# Antibody Fv variants against a CENP-V/GFA domain-containing protein

The target is a CENP-V/GFA domain-containing protein from Ascomycota.

Target sequence: MRTGYCEVPHTDRGNHSVAGIVTDEFLDFSASRGNDLRQAGLTNGCKWCLCVSRWKEAFDARTGDADPKVPKVVLRATNESALKGVPIDALTKFAVDAEAPNATSSS

Starting Fv (VH and VL, each numbered sequentially): VH: QVQLQQSAAELARPGASVKMSCKASGYTFILYDIHWIKQRPGQGLEWIGYIDPLRDKTEYNQKFRDKTTLTADKSSSTAYMQLSSLTSEDSAVYYCARFDYYYIALDYWGQGTLVTVSA VL: QAVVTQESALTTSPGETVTLTCRSSTGAVTIDNYANWVQEKPDHLFTGLIGGASNRVPGVPARFSGSLIGDKAALTITGAQTEDEAIYFCALLYNGYDVFGGGTKLTVL

Predicted starting complex, target first:
Amino acid sequence: MRTGYCEVPHTDRGNHSVAGIVTDEFLDFSASRGNDLRQAGLTNGCKWCLCVSRWKEAFDARTGDADPKVPKVVLRATNESALKGVPIDALTKFAVDAEAPNATSSS
Amino acid sequence: QVQLQQSAAELARPGASVKMSCKASGYTFILYDIHWIKQRPGQGLEWIGYIDPLRDKTEYNQKFRDKTTLTADKSSSTAYMQLSSLTSEDSAVYYCARFDYYYIALDYWGQGTLVTVSA
Amino acid sequence: QAVVTQESALTTSPGETVTLTCRSSTGAVTIDNYANWVQEKPDHLFTGLIGGASNRVPGVPARFSGSLIGDKAALTITGAQTEDEAIYFCALLYNGYDVFGGGTKLTVL
Repeated sequence: MRTGYCEVPHTDRGNHSVAGIVTDEFLDFSASRGNDLRQAGLTNGCKWCLCVSRWKEAFDARTGDADPKVPKVVLRATNESALKGVPIDALTKFAVDAEAPNATSSS
Repeated sequence: QVQLQQSAAELARPGASVKMSCKASGYTFILYDIHWIKQRPGQGLEWIGYIDPLRDKTEYNQKFRDKTTLTADKSSSTAYMQLSSLTSEDSAVYYCARFDYYYIALDYWGQGTLVTVSA
Repeated sequence: QAVVTQESALTTSPGETVTLTCRSSTGAVTIDNYANWVQEKPDHLFTGLIGGASNRVPGVPARFSGSLIGDKAALTITGAQTEDEAIYFCALLYNGYDVFGGGTKLTVL
């Protein structure tokens, strides 16, 4: 993300549109699925433009909404092309920059 | 059920143009790219290019860039391919296929449009 | 220009396991080539089977699997059936352009 945004050029068949913050759990899971991002130098906490299918793979394999396997999403840096692989509600569920509901009782 | 319904066979003269259609149904049209593929008898498949109706973008195989024009009408969920300056080399069956970014796959294909270029 | 090479023909029998391969002239096939496998049945009936080397399209029978084996993409049919007699094409991505192989005619006797 050199510009702070996942640009998704026309040569990007993987659709690397999901601006994600990877975890060790994601890196392990994705490597087990043939996507070894540690070989590209990624470590826990790195920001990366993820292939939409790889993010959804982790999302679908989650054991709950707190599962660290699913990378958090930076919506302002995520390209609209992500919607060609995942619904907006899934991305928003894991977004660090989604607007919170106006809930006064829960703090 | 996903369906890509292609327009009828075309018979054309050399130097003419033809425009064929690919009507999509059973899914949200703008969320999937439409790819176009040429099949000549005995020559297998050639990739022509695609249109991305979400982002209003097209990409072409360089071989076909001056031959083809890809467009889409979002309101009718229809993709179009126009072939110009026809020659006998353009005689083929042309397919549209849907691209699914989750499976990274050309999952559903149209039935093909036969183009015959004859003097 | 990249060339994608497939076996021209293979013969198998019902219940057998058969593997079709897809080779790149530019080197080893990797996940970045996003191998696609499609089936052509008579007459011109195309169906997508596999994308991204190993992702089975929904509705495709589980006997179809895709993988990277050595330096090639592979389509494996575990327990072939008579209806699997077809032509199978692979496609590999090169710098935004897809290149199809010549297709493998699979005969199931």

All structures and binding changes described here are computational predictions, and none has been checked by measurement.

## VL: L to N at position 93

VL L93, in CDR-L3, rests against target R13. With N in its place, predicted binding is stronger, and this mutant becomes the parent sequence for further swaps. N93 still touches R13. A polar amide may be a better neighbor for the charged arginine than a hydrocarbon of similar size, although no new hydrogen bond appears at this position.

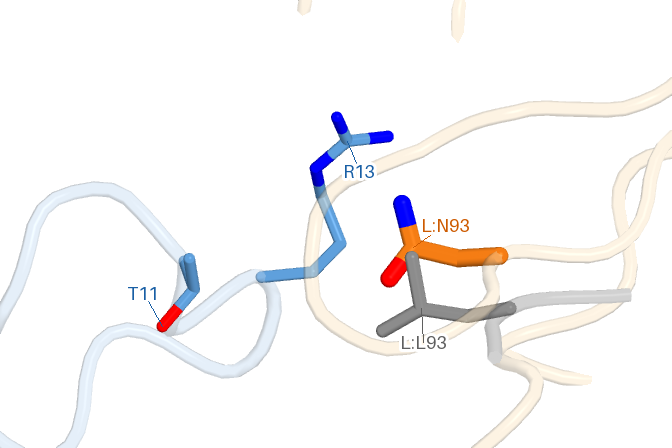
VL L to N at position 93 beside target T11 and R13, with the old side chain gray, the new one orange and target residues blue. These views use one predicted model apiece and draw its polar contacts as dashes; only those that persist from model to model count as bonds in the text.

## VH: F to W at position 99

VH F99, in CDR-H3, also lies against target R13. The swap to W gives weaker predicted binding and is dropped. W99 keeps the R13 contact, while VH K57 reaches target H10, VH I104 reaches target S53, and VH R55 leaves target E80. These scattered changes suggest that the larger ring shifts the fit of the antibody.

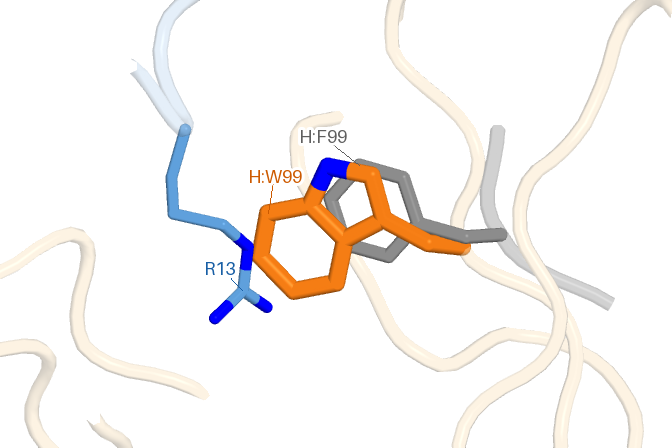
VH F to W at position 99, shown with target R13.

## VH: R to H at position 55

VH R55, in CDR-H2, hydrogen-bonds to the backbone of target V8 and touches target E80 and S81, though it sits near the like charge of target K84. Predicted binding is weaker with H, so R stays. H55 retains only S81, and VH Y50 loses a hydrogen bond to the backbone of target H10. VH Y102 gains a backbone hydrogen bond to target S53, which VH I104 now also touches. The reach of arginine probably matters more than relief from the nearby positive charge.

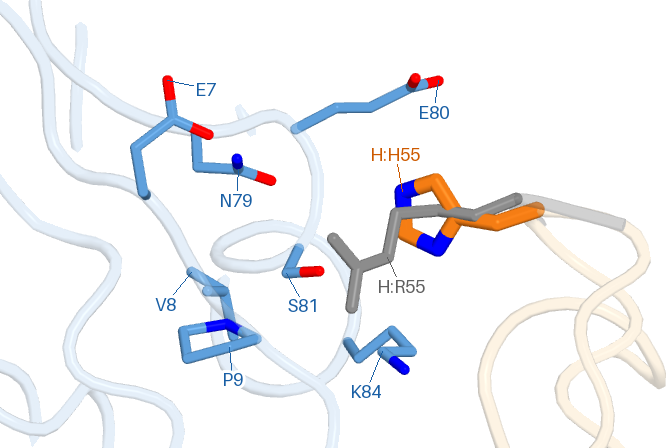
VH R to H at position 55, with target V8, E80, S81 and K84 among the residues drawn.

## VH: R to L at position 55

This mutant puts a hydrophobic side chain in place of VH R55, the partner of target V8, E80 and S81. Its predicted binding is weaker than that of the parent sequence, which is kept. L55 only grazes target N79, E80 and S81, and its side chain cannot hydrogen-bond to V8. Together, the H and L mutants suggest that this polar patch suits a long hydrogen-bond donor.

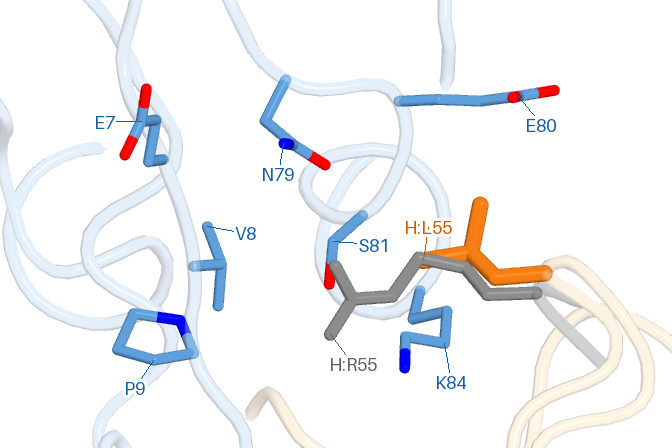
VH R to L at position 55, near target V8, N79, E80 and S81.

## VH: D to Y at position 33

VH D33, in CDR-H1, forms a salt bridge with target K84. Y makes predicted binding much weaker and is discarded. The mutant cannot be placed reliably on the target, so its contacts are unknown. A plausible cause is the loss of a negative charge beside the lysine, compounded by the bulk of the ring.

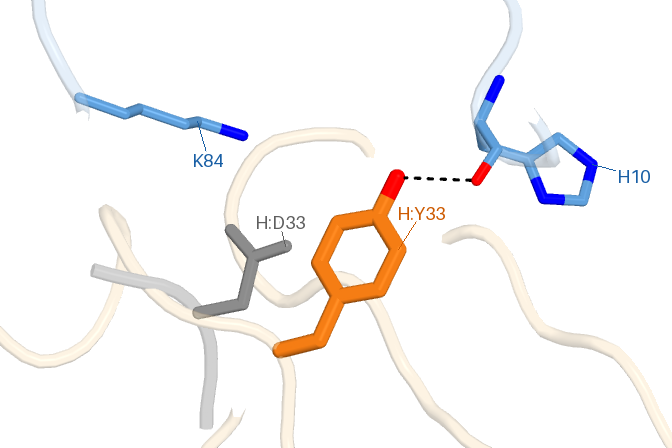
VH D to Y at position 33, shown with target H10 and K84.

## VL: Y to H at position 34

VL Y34, in CDR-L1, contacts target R13 and G14. Predicted binding is essentially unchanged with H, and the parent sequence keeps Y. H34 holds R13 but not G14. Elsewhere, VH Y101 gains R13, VL N95 gains target T11, and VH Y50 loses its hydrogen bond to target H10. The gains and losses may cancel, with the smaller ring sufficient to flank the arginine.

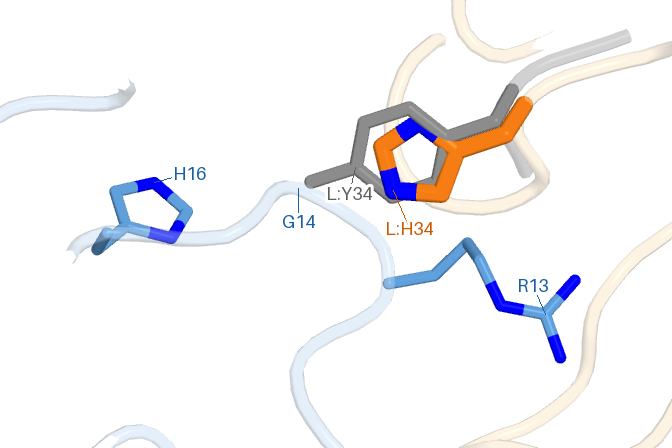
VL Y to H at position 34, beside target R13, G14 and H16.

## VH: Y to W at position 102

VH Y102, in CDR-H3, lies against target S53 and K56 and, in the parent sequence, hydrogen-bonds to target D60. All are helix residues. The W mutant has far weaker predicted binding and is not retained. Its modelled complex is too uncertain to show contacts. Tryptophan lacks the tyrosine hydroxyl, and its wider ring may fit poorly along the helix.

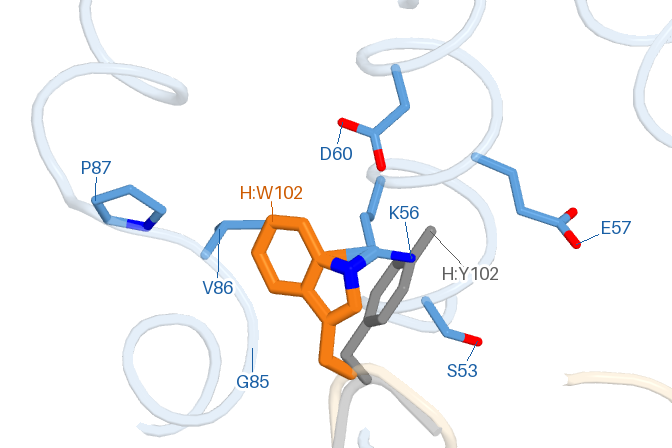
VH Y to W at position 102, with target S53, K56, E57 and D60 among the residues drawn.

## VH: D to Q at position 52

VH D52, in CDR-H2, shares target K84 with VH D33, making its own salt bridge to the lysine. With Q, predicted binding is much weaker, and D remains. Q52 instead touches target H10 and hydrogen-bonds to its backbone. VH Y50 and K57 also meet H10 as VH E59 leaves it, and VH R55 loses target E80 while gaining a hydrogen bond to target S81. These neutral interactions apparently cannot replace the charge pair.

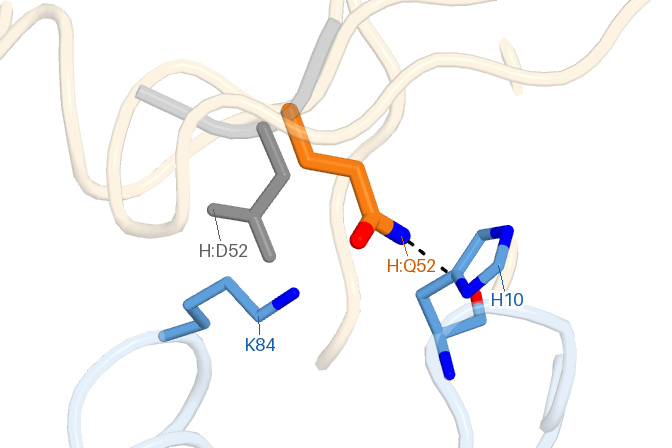
VH D to Q at position 52, shown with target H10 and K84.

## VH: Y to W at position 101

VH Y101, in CDR-H3, touches both target N15 and K84. Introducing W leaves predicted binding far weaker, so the swap is rejected. No dependable binding arrangement emerges for this mutant. One possibility is that the space between the target's N15 loop and K84 helix accommodates a single ring but not a fused pair.

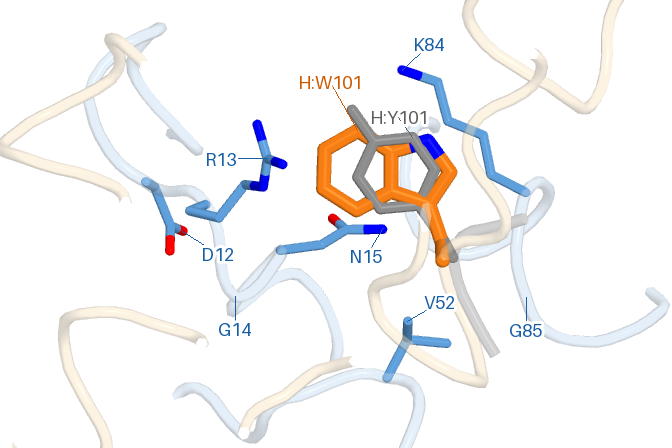
VH Y to W at position 101, with target R13, N15, K84 and G85 among the residues drawn.

## VL: G to L at position 96

VL G96, in CDR-L3, makes only glancing contact with target T11 and R13. The swap to L results in weaker predicted binding and is not carried forward. L96 sits against T11, and VH K57 gains target H10. The added contacts do not explain the result, but the loop may need the backbone freedom of glycine.

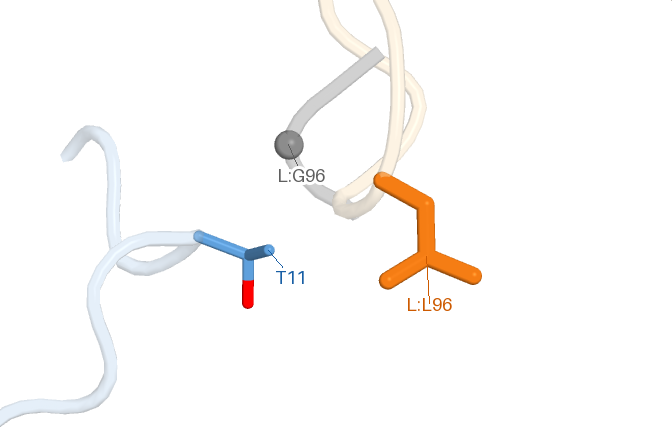
VL G to L at position 96, next to target T11.

## VL: G to I at position 96

Here a beta-branched side chain replaces VL G96, at the fringe of target T11 and R13. Predicted binding is again weaker, and the parent sequence retains G. I96 contacts T11, while VH R55 loses target E80. Both hydrophobic swaps reach T11 without benefit, consistent with a loop that prefers a small, flexible residue here.

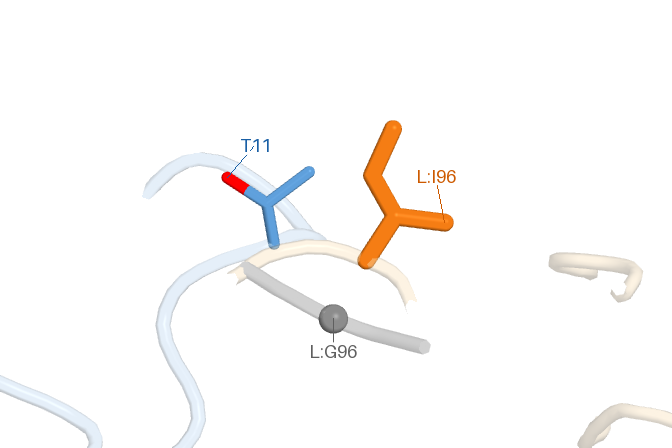
VL G to I at position 96, next to target T11.

## VH: L to Y at position 31

VH L31, in CDR-H1, makes a hydrophobic contact with target L83. The Y mutant shows stronger predicted binding and becomes the parent sequence, carrying VL N93 with it. Y31 keeps the L83 contact, and its broad ring may cover the leucine better. VH Y101 gains target R13, VL N95 gains target T11, and VH Y50 loses its hydrogen bond to target H10. The same shifts accompany VL H34 without benefit, so they are unlikely to explain the gain alone.

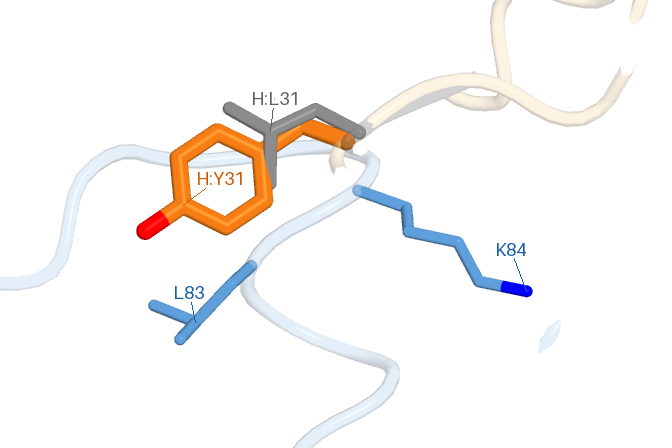
VH L to Y at position 31, shown with target L83 and K84.

## VL: N to Q at position 93

VL N93 contacts target R13, and Q extends its side chain by one methylene group. Predicted binding is much weaker, so N is kept. Q93 still touches R13, but VH Y101 loses that arginine and VH R55 loses target S81. Polarity alone therefore seems insufficient. The longer amide may crowd R13, whereas N supplies polarity at about the length of the original L.

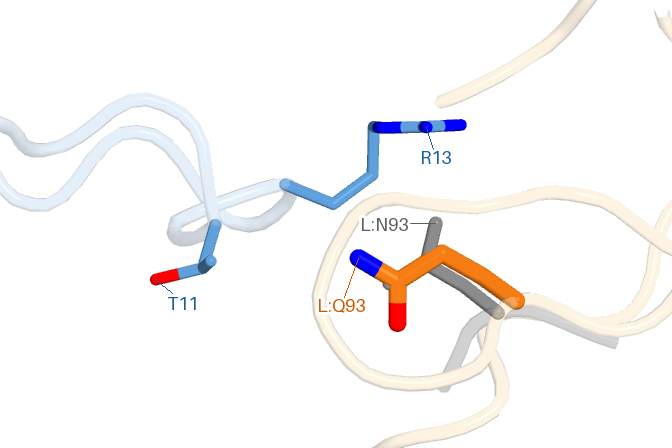
VL N to Q at position 93, beside target T11 and R13.

## VL: N to Y at position 95

VL N95, in CDR-L3, touches target T11 in the parent sequence. The swap to Y leaves predicted binding about the same and is not adopted. Y95 maintains the T11 contact with no changes elsewhere, which suggests a tolerant position where extra bulk adds little.

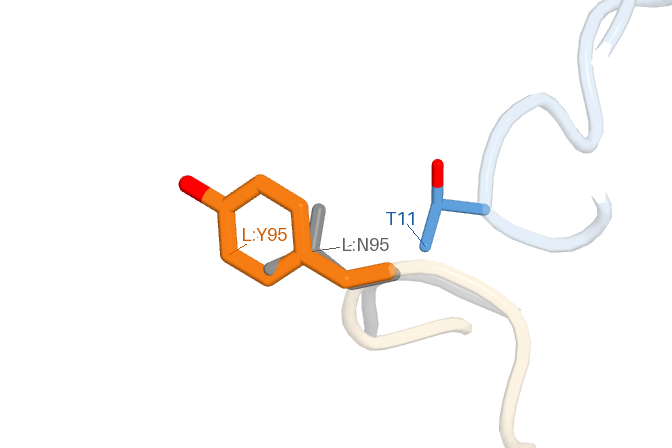
VL N to Y at position 95, shown with target T11.

## VH: P to I at position 53

VH P53, in CDR-H2, has no persistent contact with the target. With I, predicted binding is stronger, and the mutant becomes the parent sequence. I53 has no persistent contact either, so direct interactions do not explain the gain. Removing the proline ring may let the loop position VH D52, L54 and R55 more favorably.

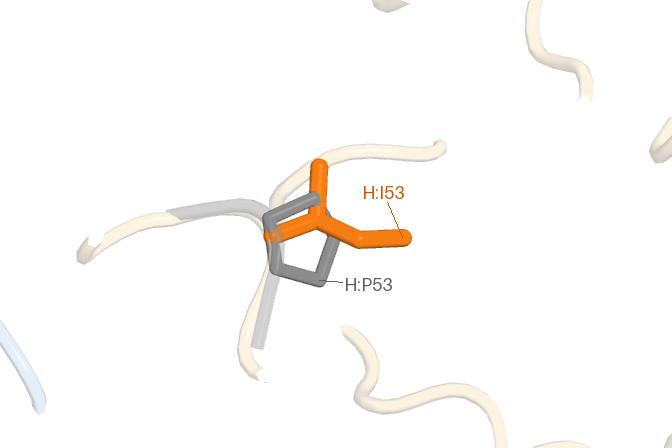
VH P to I at position 53, with no target residue close enough to be drawn.

## The resulting design and what the predictions favor

The best design combines L to N at VL position 93, L to Y at VH position 31 and P to I at VH position 53. Its predicted binding is much stronger than that of the starting Fv, and its interface is modelled with confidence.

Final sequence: VH: QVQLQQSAAELARPGASVKMSCKASGYTFIYYDIHWIKQRPGQGLEWIGYIDILRDKTEYNQKFRDKTTLTADKSSSTAYMQLSSLTSEDSAVYYCARFDYYYIALDYWGQGTLVTVSA VL: QAVVTQESALTTSPGETVTLTCRSSTGAVTIDNYANWVQEKPDHLFTGLIGGASNRVPGVPARFSGSLIGDKAALTITGAQTEDEAIYFCALNYNGYDVFGGGTKLTVL

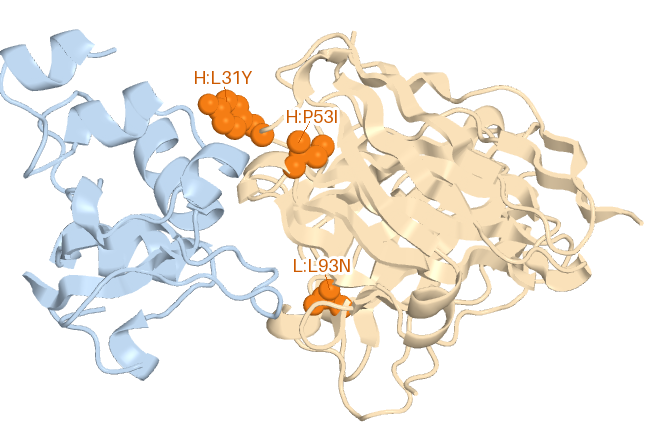
The whole final complex, with the target pale blue, the Fv pale orange and side chains that differ from the start as orange spheres.

The modelled interface centers on target K84 and R13. At K84, the predictions favor the short acidic side chains of VH D33 and D52, with VH L54 and Y101 alongside. R13 forms a salt bridge with VL D98 and a hydrogen bond with the backbone of VL G96. Around it, the predictions favor single aromatic rings at VH F99, VH Y101 and VL Y34 (where H does about as well), plus the short amide of VL N93.

Beyond these centers, the preferred partners are VH Y31 for target L83, VH Y102 for target S53 and K56, and the long donor VH R55 for the backbone of target V8. VH position 53 prefers I to P, apparently indirectly, while VL position 95 accepts N or Y.

The predictions argue against neutralizing either aspartate at target K84, placing W at VH positions 99, 101 or 102, shortening VH R55, lengthening VL N93, or replacing VL G96 with a bulky hydrophobic residue. Overall, they favor paired charges and closely sized side chains over additional contact for its own sake.